Mutating a minibinder against a bacterial CobQ/CobB/MinD/ParA domain protein

The target, a bacterial CobQ/CobB/MinD/ParA nucleotide binding domain-containing protein: MKIVVANQKGGVGKSTTCILLANYLALEKKDNVIILDMDFQDSIYSRWEKEKELYANDPLYEVIKMEVEEYPKYKVHIDSLQGGHVIMDMPGRLDTNELIAVYQDAEVIVCPFAYEKMTFESTMFFVQVAKHVNPQVKIVFLPNRLKSSVNYELKAAVDEQLAQFGTVAPALPDRVGFQRIDTVSISSDIRGVLDNSFGYIYNEYLETI

The starting design, a 69-residue minibinder: MLEDFIWLTQRFFEAVEEHPDDPERPTERALELARRYAEFTGDEELYEDFAELLLEQQPFFVRVHAYRQ

Co-folded model of the target and the binder:
């Protein structure tokens, strides 16, 4: 599956979502995973490289650092891969033709967001842009940093609007454990939460028949 | 209102389809519509939020328009 993890709004946990999804697929589902890291500001590649000695040349997945302009060169190879998942960590900018090509190739967009007005507006605008570029793409919204004090009326209203464009996965709660993730393991204190959120995403969008 | 923001964004994409040879006209039409709607409803925050996001994305929409041709 070609999976784009994207939102234009910063601070929604995009890089964390990429790592957690990749760890979940590799460890819990035993699937082959590749990450294309196109977002150099919070580089997954840099994390993965620093953790090299932890996985001792047997990583859970490969991370490829890539400028978005290089995507057309790798597209033929990516299209020839049999089985597994390609997770694309997109840059925040939307200013090149090659970026359009990546969104046109996406089969699933995992869109992390938070329940707040500005994040929701930015998310809704982004989703409509993505559907304009690729009407066939499937979208799953991943609520992130969900606090126990969230206004349920706001959440219900937001979920109703998101349902026009895709489905809403079970939320990732606001926990410190998500700030201390790595590229080699799933800690036991977050495993149940990951199985809830990424188990939904897997079963609805990523599982092969 | 969240519904109003989505409605304005949909009007923008309708204008994109209506003006295939003018990459700037859809933005102009959508901003005019948003301003009139905000004046009618009194929701100035709706206009400010919509205009900010739309204008930030204008260079991208110009590229998408050219790419699809």

The site is mostly helical. One target helix runs from K117 to V133, mixing nonpolar residues (F120, M124, F125, V129) with polar ones (E121, S122, Q128, H132). It is flanked by a helix bearing Q161 and F165, and by loop residues Q8 and R93 to T96, the latter leading into a helix with N97 and I100.

All structures here are computed, and every outcome reflects how a model judges the interface, with nothing measured. Each mutant is made from, and compared with, the best design so far, called the template. The first template is the starting design, which the model cannot place reliably on the target.

1. L2Q+E45K ranks lower than the starting design. The mutations make a leucine in binder helix 1 polar and reverse a charge in helix 3. Neither design has a dependable binding position, so contacts cannot explain the difference.

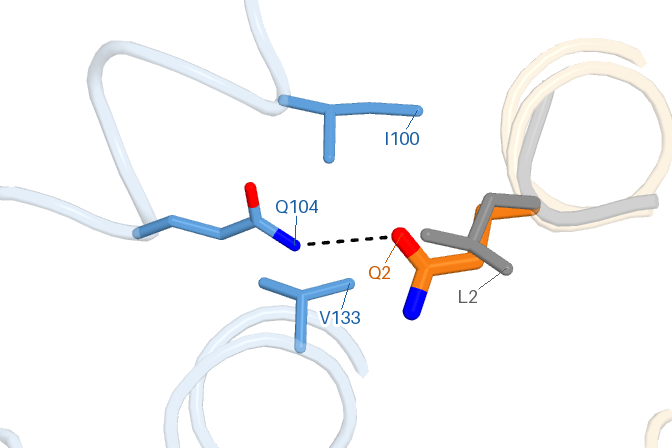
L2Q near target I100, Q104 and V133, with the old binder laid onto the new pose, the old side chain gray, the new one orange and target residues blue. Each close-up shows one of several predicted models, with close polar atoms joined by dashes; the discussion ignores those that don't recur across predictions.

2. T9V+Q57H is predicted to improve binding, and the binder now takes a defined position. V9, in helix 1, lies against target F125 and Q128, while H57, in helix 3, meets target L94 and F125. Replacing a hydroxyl with a methyl and an amide with a ring plausibly suits this nonpolar patch, though neither mutation is tested alone. The pair becomes the template.

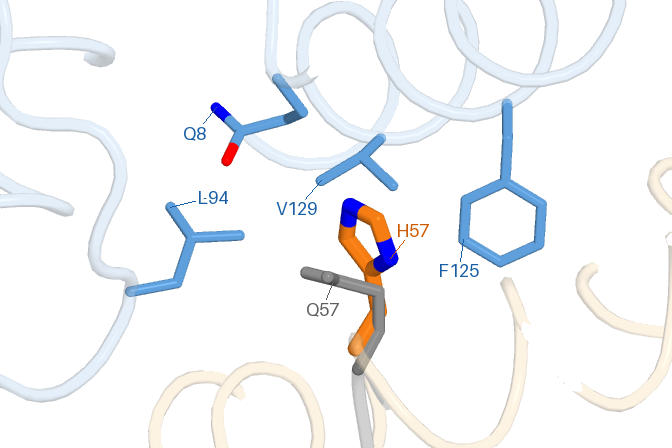
Q57H with target Q8, L94, F125 and V129.

3. F5Y+Q10L comes out far behind in the prediction. In the template's helix 1, F5 rests on target E121 and F125, and Q10 grazes target Q128 and Q164. The mutant can no longer be placed with confidence. The added hydroxyl may be hard to accommodate, or leucine may suit the nearby amides poorly; the two effects cannot be separated.

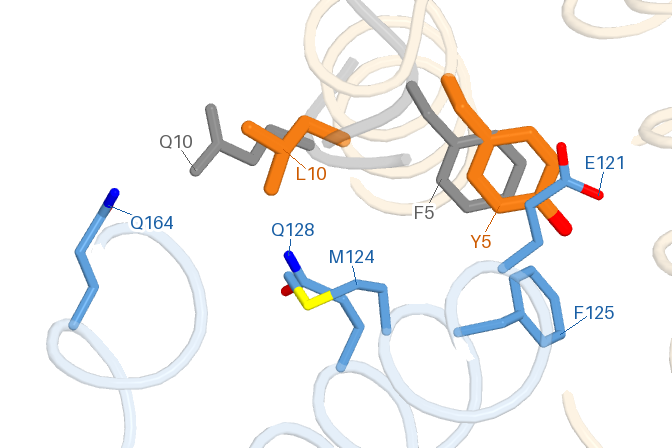
F5Y+Q10L with target E121, M124, F125, Q128 and Q164.

4. F60D ranks lower. In helix 3, F60 covers a hydrophobic cluster of target L94, I100, V129 and V133. Of these, aspartate keeps only L94. It forms hydrogen bonds to the backbone of L94 and D95, but also approaches the like charge of D95. Lost burial and repulsion probably outweigh those bonds and the new contacts of binder H57, R63 and Y67.

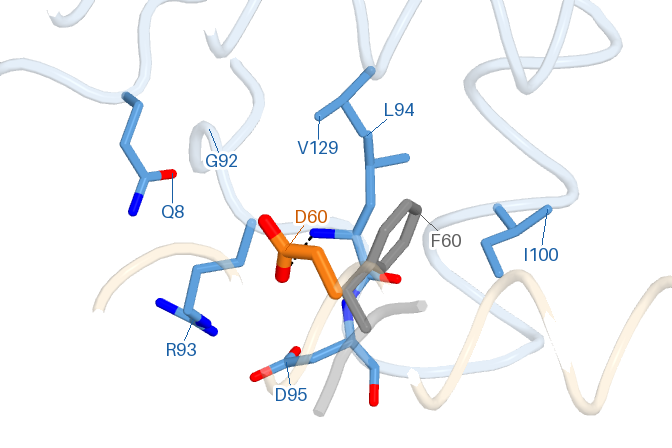
F60D with target R93, L94, D95, I100 and V129.

5. Q10T is predicted to impair binding. The glutamine brushes target Q128 and Q164, whereas the shorter threonine brushes only Q128. Such faint contacts explain little, although a β-branched residue may also be less comfortable at this point in the helix.

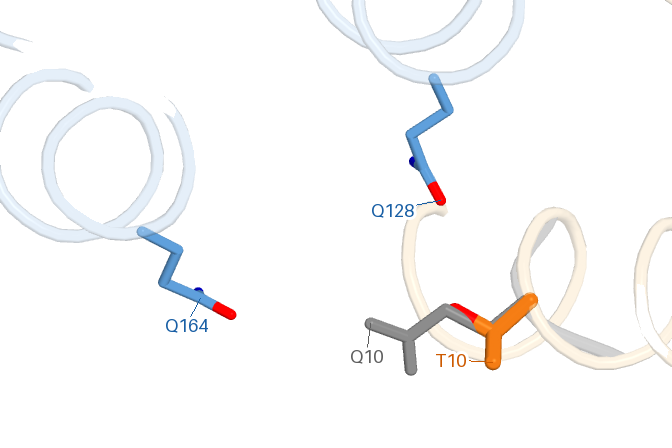
Q10T with target Q128 and Q164.

6. With E3T+V9S, the design comes out behind in the prediction. Binder position 3, in helix 1, only skims target Q161 either way. S9 keeps contact with target F125 and forms a hydrogen bond to Q128, and helix 3 gains contacts too. Serine offers F125 less nonpolar surface than valine does, a plausible cost, but E3T may contribute.

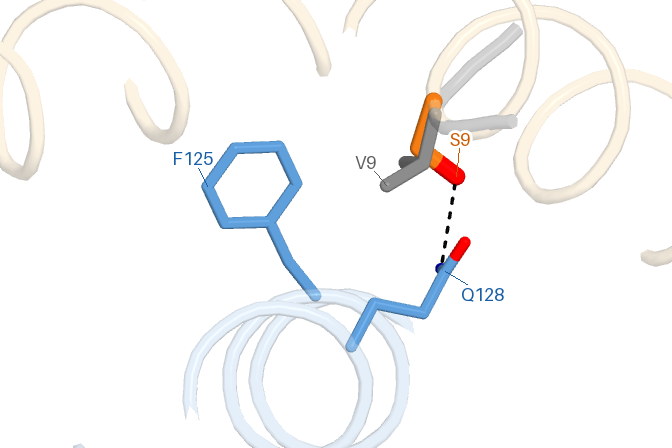
V9S with target F125 and Q128.

7. D49R ranks lower. In helix 3, D49 sits close to the like charge of target E121, and arginine turns that into a salt bridge. However, it also brings a positive charge near target K117. Binder E45 loses its salt bridge to K117, and binder F5 leaves target F125. Relieving one repulsion seems to cost more in the surroundings than it gains.

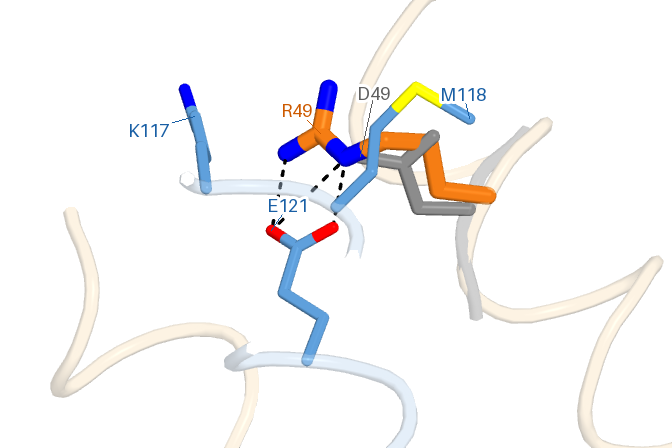
D49R with target K117, M118 and E121.

8. L53K is predicted to impair binding. L53, in helix 3, nestles against target E121, S122 and F125, while lysine retains only F125 and makes no salt bridge with E121. A flexible, charged side chain apparently fills this space less well.

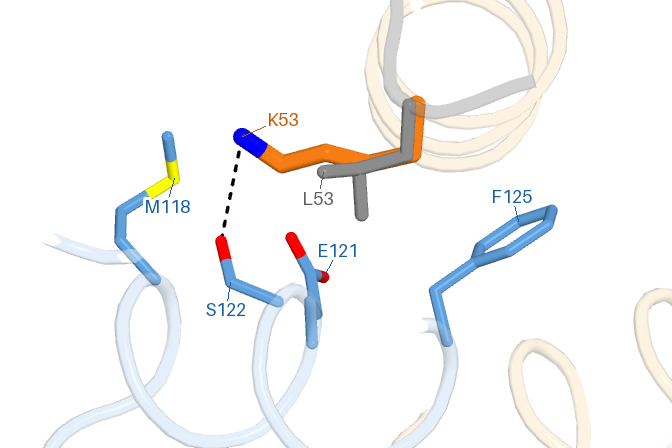
L53K with target M118, E121, S122 and F125.

9. R63N leaves the prediction essentially unchanged. From helix 3, R63 lies along target D95 and T96 and donates a hydrogen bond to the D95 backbone. Asparagine exchanges these for contact with N97, while binder H57 reaches target Q8. The position appears tolerant, and the template keeps R63.

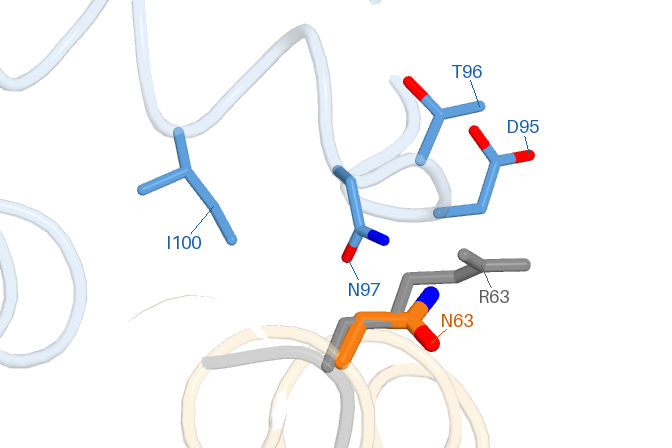
R63N with target D95, T96, N97 and I100.

10. L53F ranks far lower. Leucine's contacts with target E121, S122 and F125 give way to a complex too uncertain to interpret. Since phenylalanine is also hydrophobic, size or shape is the likely problem: the rigid ring may not fit between the helices.

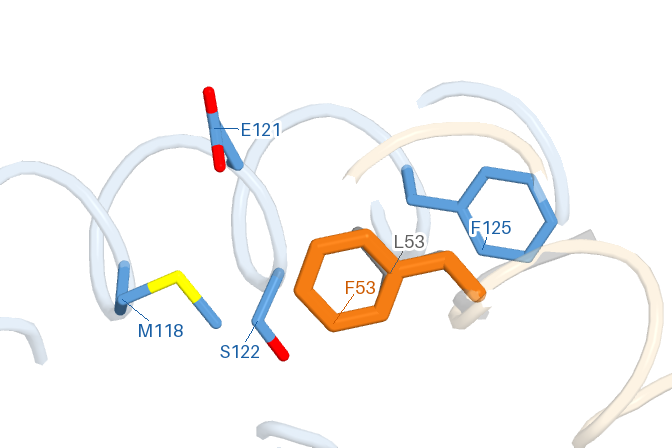
L53F with target M118, E121, S122 and F125.

11. I6T is predicted to improve binding greatly. In helix 1, I6 contacts target M124, Q161 and F165. Threonine keeps M124, forms a hydrogen bond to Q161, and makes another through its backbone to Q128. The binder's F5 shifts from target F125 to M124, its Q10 backbone bonds to Q128, and its V16 reaches H132. A small side chain with both a methyl and a hydroxyl seems to match this mixed surface and reseat the helix. I6T joins the template.

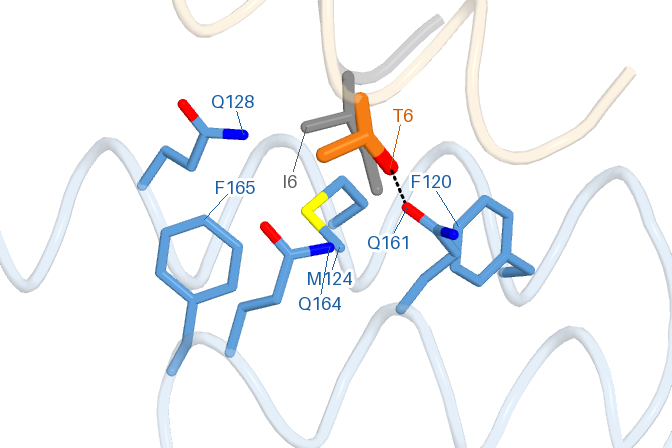
I6T with target M124, Q128, Q161 and F165.

12. L53Q comes out behind in the prediction. Glutamine touches the same target residues as leucine, E121, S122 and F125, so the contacts alone give no reason. Burying a polar amide beside F125 may be the penalty. Together with lysine and phenylalanine, this suggests a preference for a medium-sized aliphatic residue.

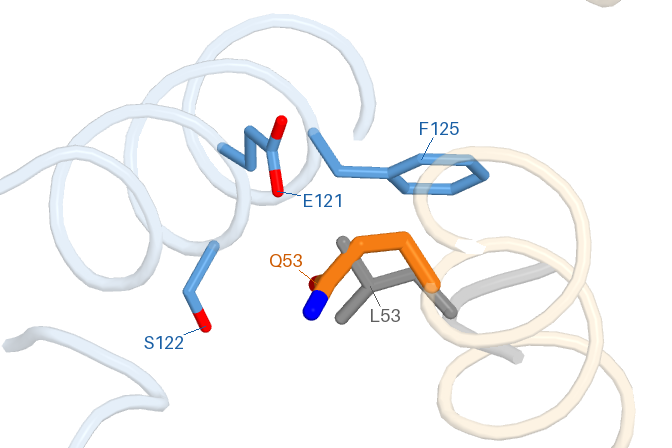
L53Q with target E121, S122 and F125.

13. For T6N+V64Q, the design ranks far lower. N6 keeps target M124 and the hydrogen bond to Q161, but the backbone bonds from binder positions 6 and 10 to Q128 disappear. In helix 3, Q64 retains valine's contact with target I100 and adds a bond to H132, while binder R63 loses T96 and Y67 loses its bond to Q104. Both helices seem less well seated, and either mutation could be responsible.

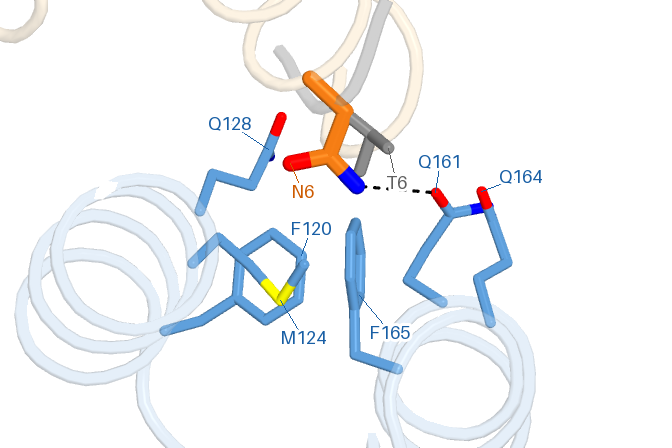
T6N with target M124, Q128, Q161 and F165.

14. F60D+F61I comes out far ahead in the prediction. D60 gives up the ring's contacts with target I100 and V129, stays against L94 and forms a hydrogen bond to its backbone, this time without crowding D95. Beside it in helix 3, I61 keeps target V129 but releases F125. Binder F12 and F13 now reach F125, and E56 bonds to target Q8, although V16 leaves H132. The smaller residue at 61 may make room for this repacking. F60D alone ranked lower in mutant 4, but that template lacked I6T, so F61I cannot take sole credit. Both mutations are carried forward.

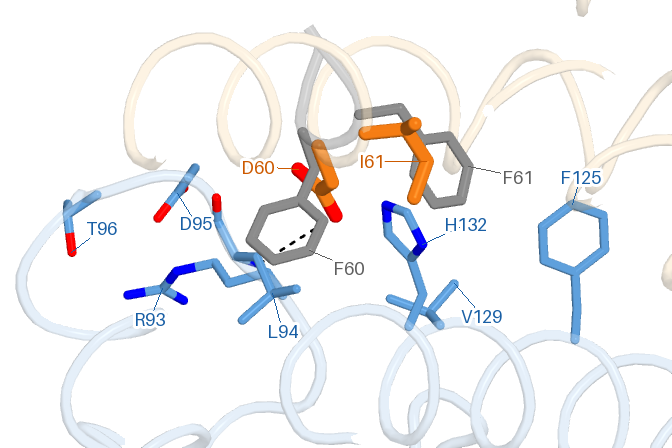
F60D+F61I with target L94, D95, F125, V129 and H132.

15. F12L is predicted to impair binding. Leucine, in helix 1, still touches target F125, but binder F13 loses that ring, H57 loses V129, and E56 loses its bond to Q8. New contacts, including a salt bridge from binder D49 to target K117, do not compensate. The larger phenylalanine probably helps organize the packing around F125.

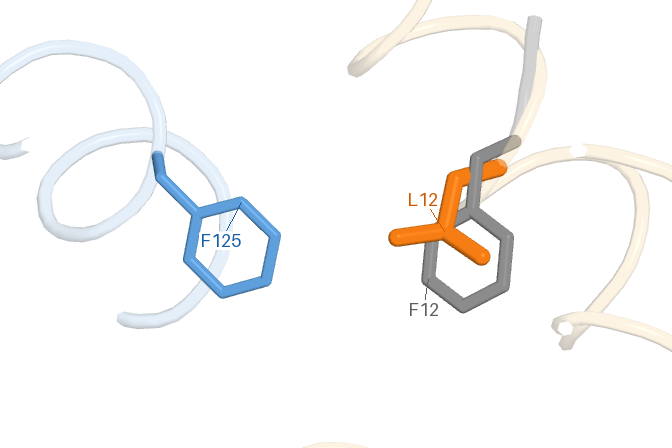
F12L with target F125.

16. F12Y+L53Q ranks far lower. Y12 makes only glancing contact with target F125, while Q53 keeps leucine's neighbors, E121, S122 and F125. Binder Q10 and R63 lose their hydrogen bonds to Q128 and the D95 backbone, respectively. Both mutations add polarity around F125, which may loosen the interface. L53Q was already unfavorable on an earlier template, and the share due to tyrosine is unknown.

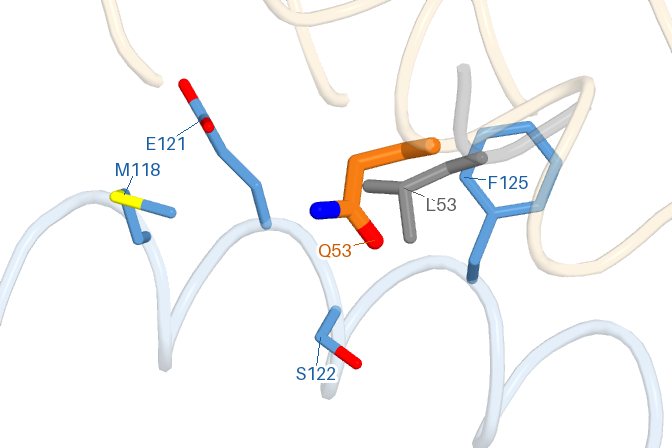
L53Q with target M118, E121, S122 and F125.

The best design is mutant 14, which carries I6T+T9V+Q57H+F60D+F61I. It ranks far higher than the start and has a confidently modelled interface.

Its sequence: MLEDFTWLVQRFFEAVEEHPDDPERPTERALELARRYAEFTGDEELYEDFAELLLEHQPDIVRVHAYRQ

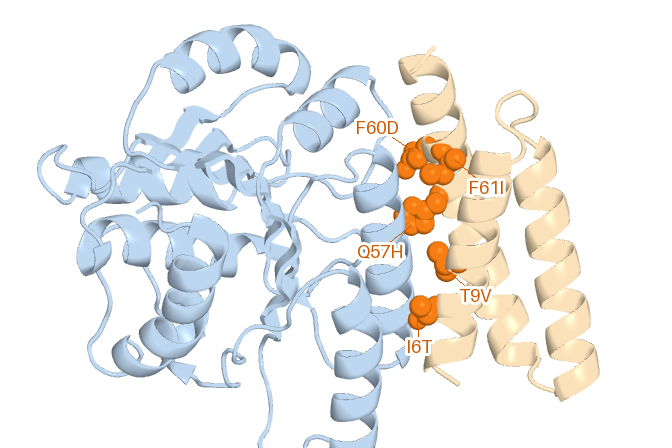
The whole final complex, with the target pale blue, the binder pale orange and side chains that differ from the start as orange spheres.

The predictions favor a binder whose helices 1 and 3 enclose target F125 with well-fitted, largely nonpolar side chains: valine at 9, phenylalanine at 12 and 13, leucine at 53 and 54, and histidine at 57. Binder L2 and F5 extend the packing toward target F120 and M124, and I61 and V64 toward V129, I100 and V133.

Around that core, they favor specific polar partners: threonine at binder position 6 for target Q161, E45 for K117, and aspartate at 60 for the L94 backbone, the last only in the company of T6 and I61. Glutamine is preferred at 10, while 63 accepts arginine or asparagine. They disfavor polar, charged or bulky replacements at 53, a smaller side chain at 12, and arginine at 49 near target K117. A new hydrogen bond or salt bridge is not enough if the surrounding packing suffers.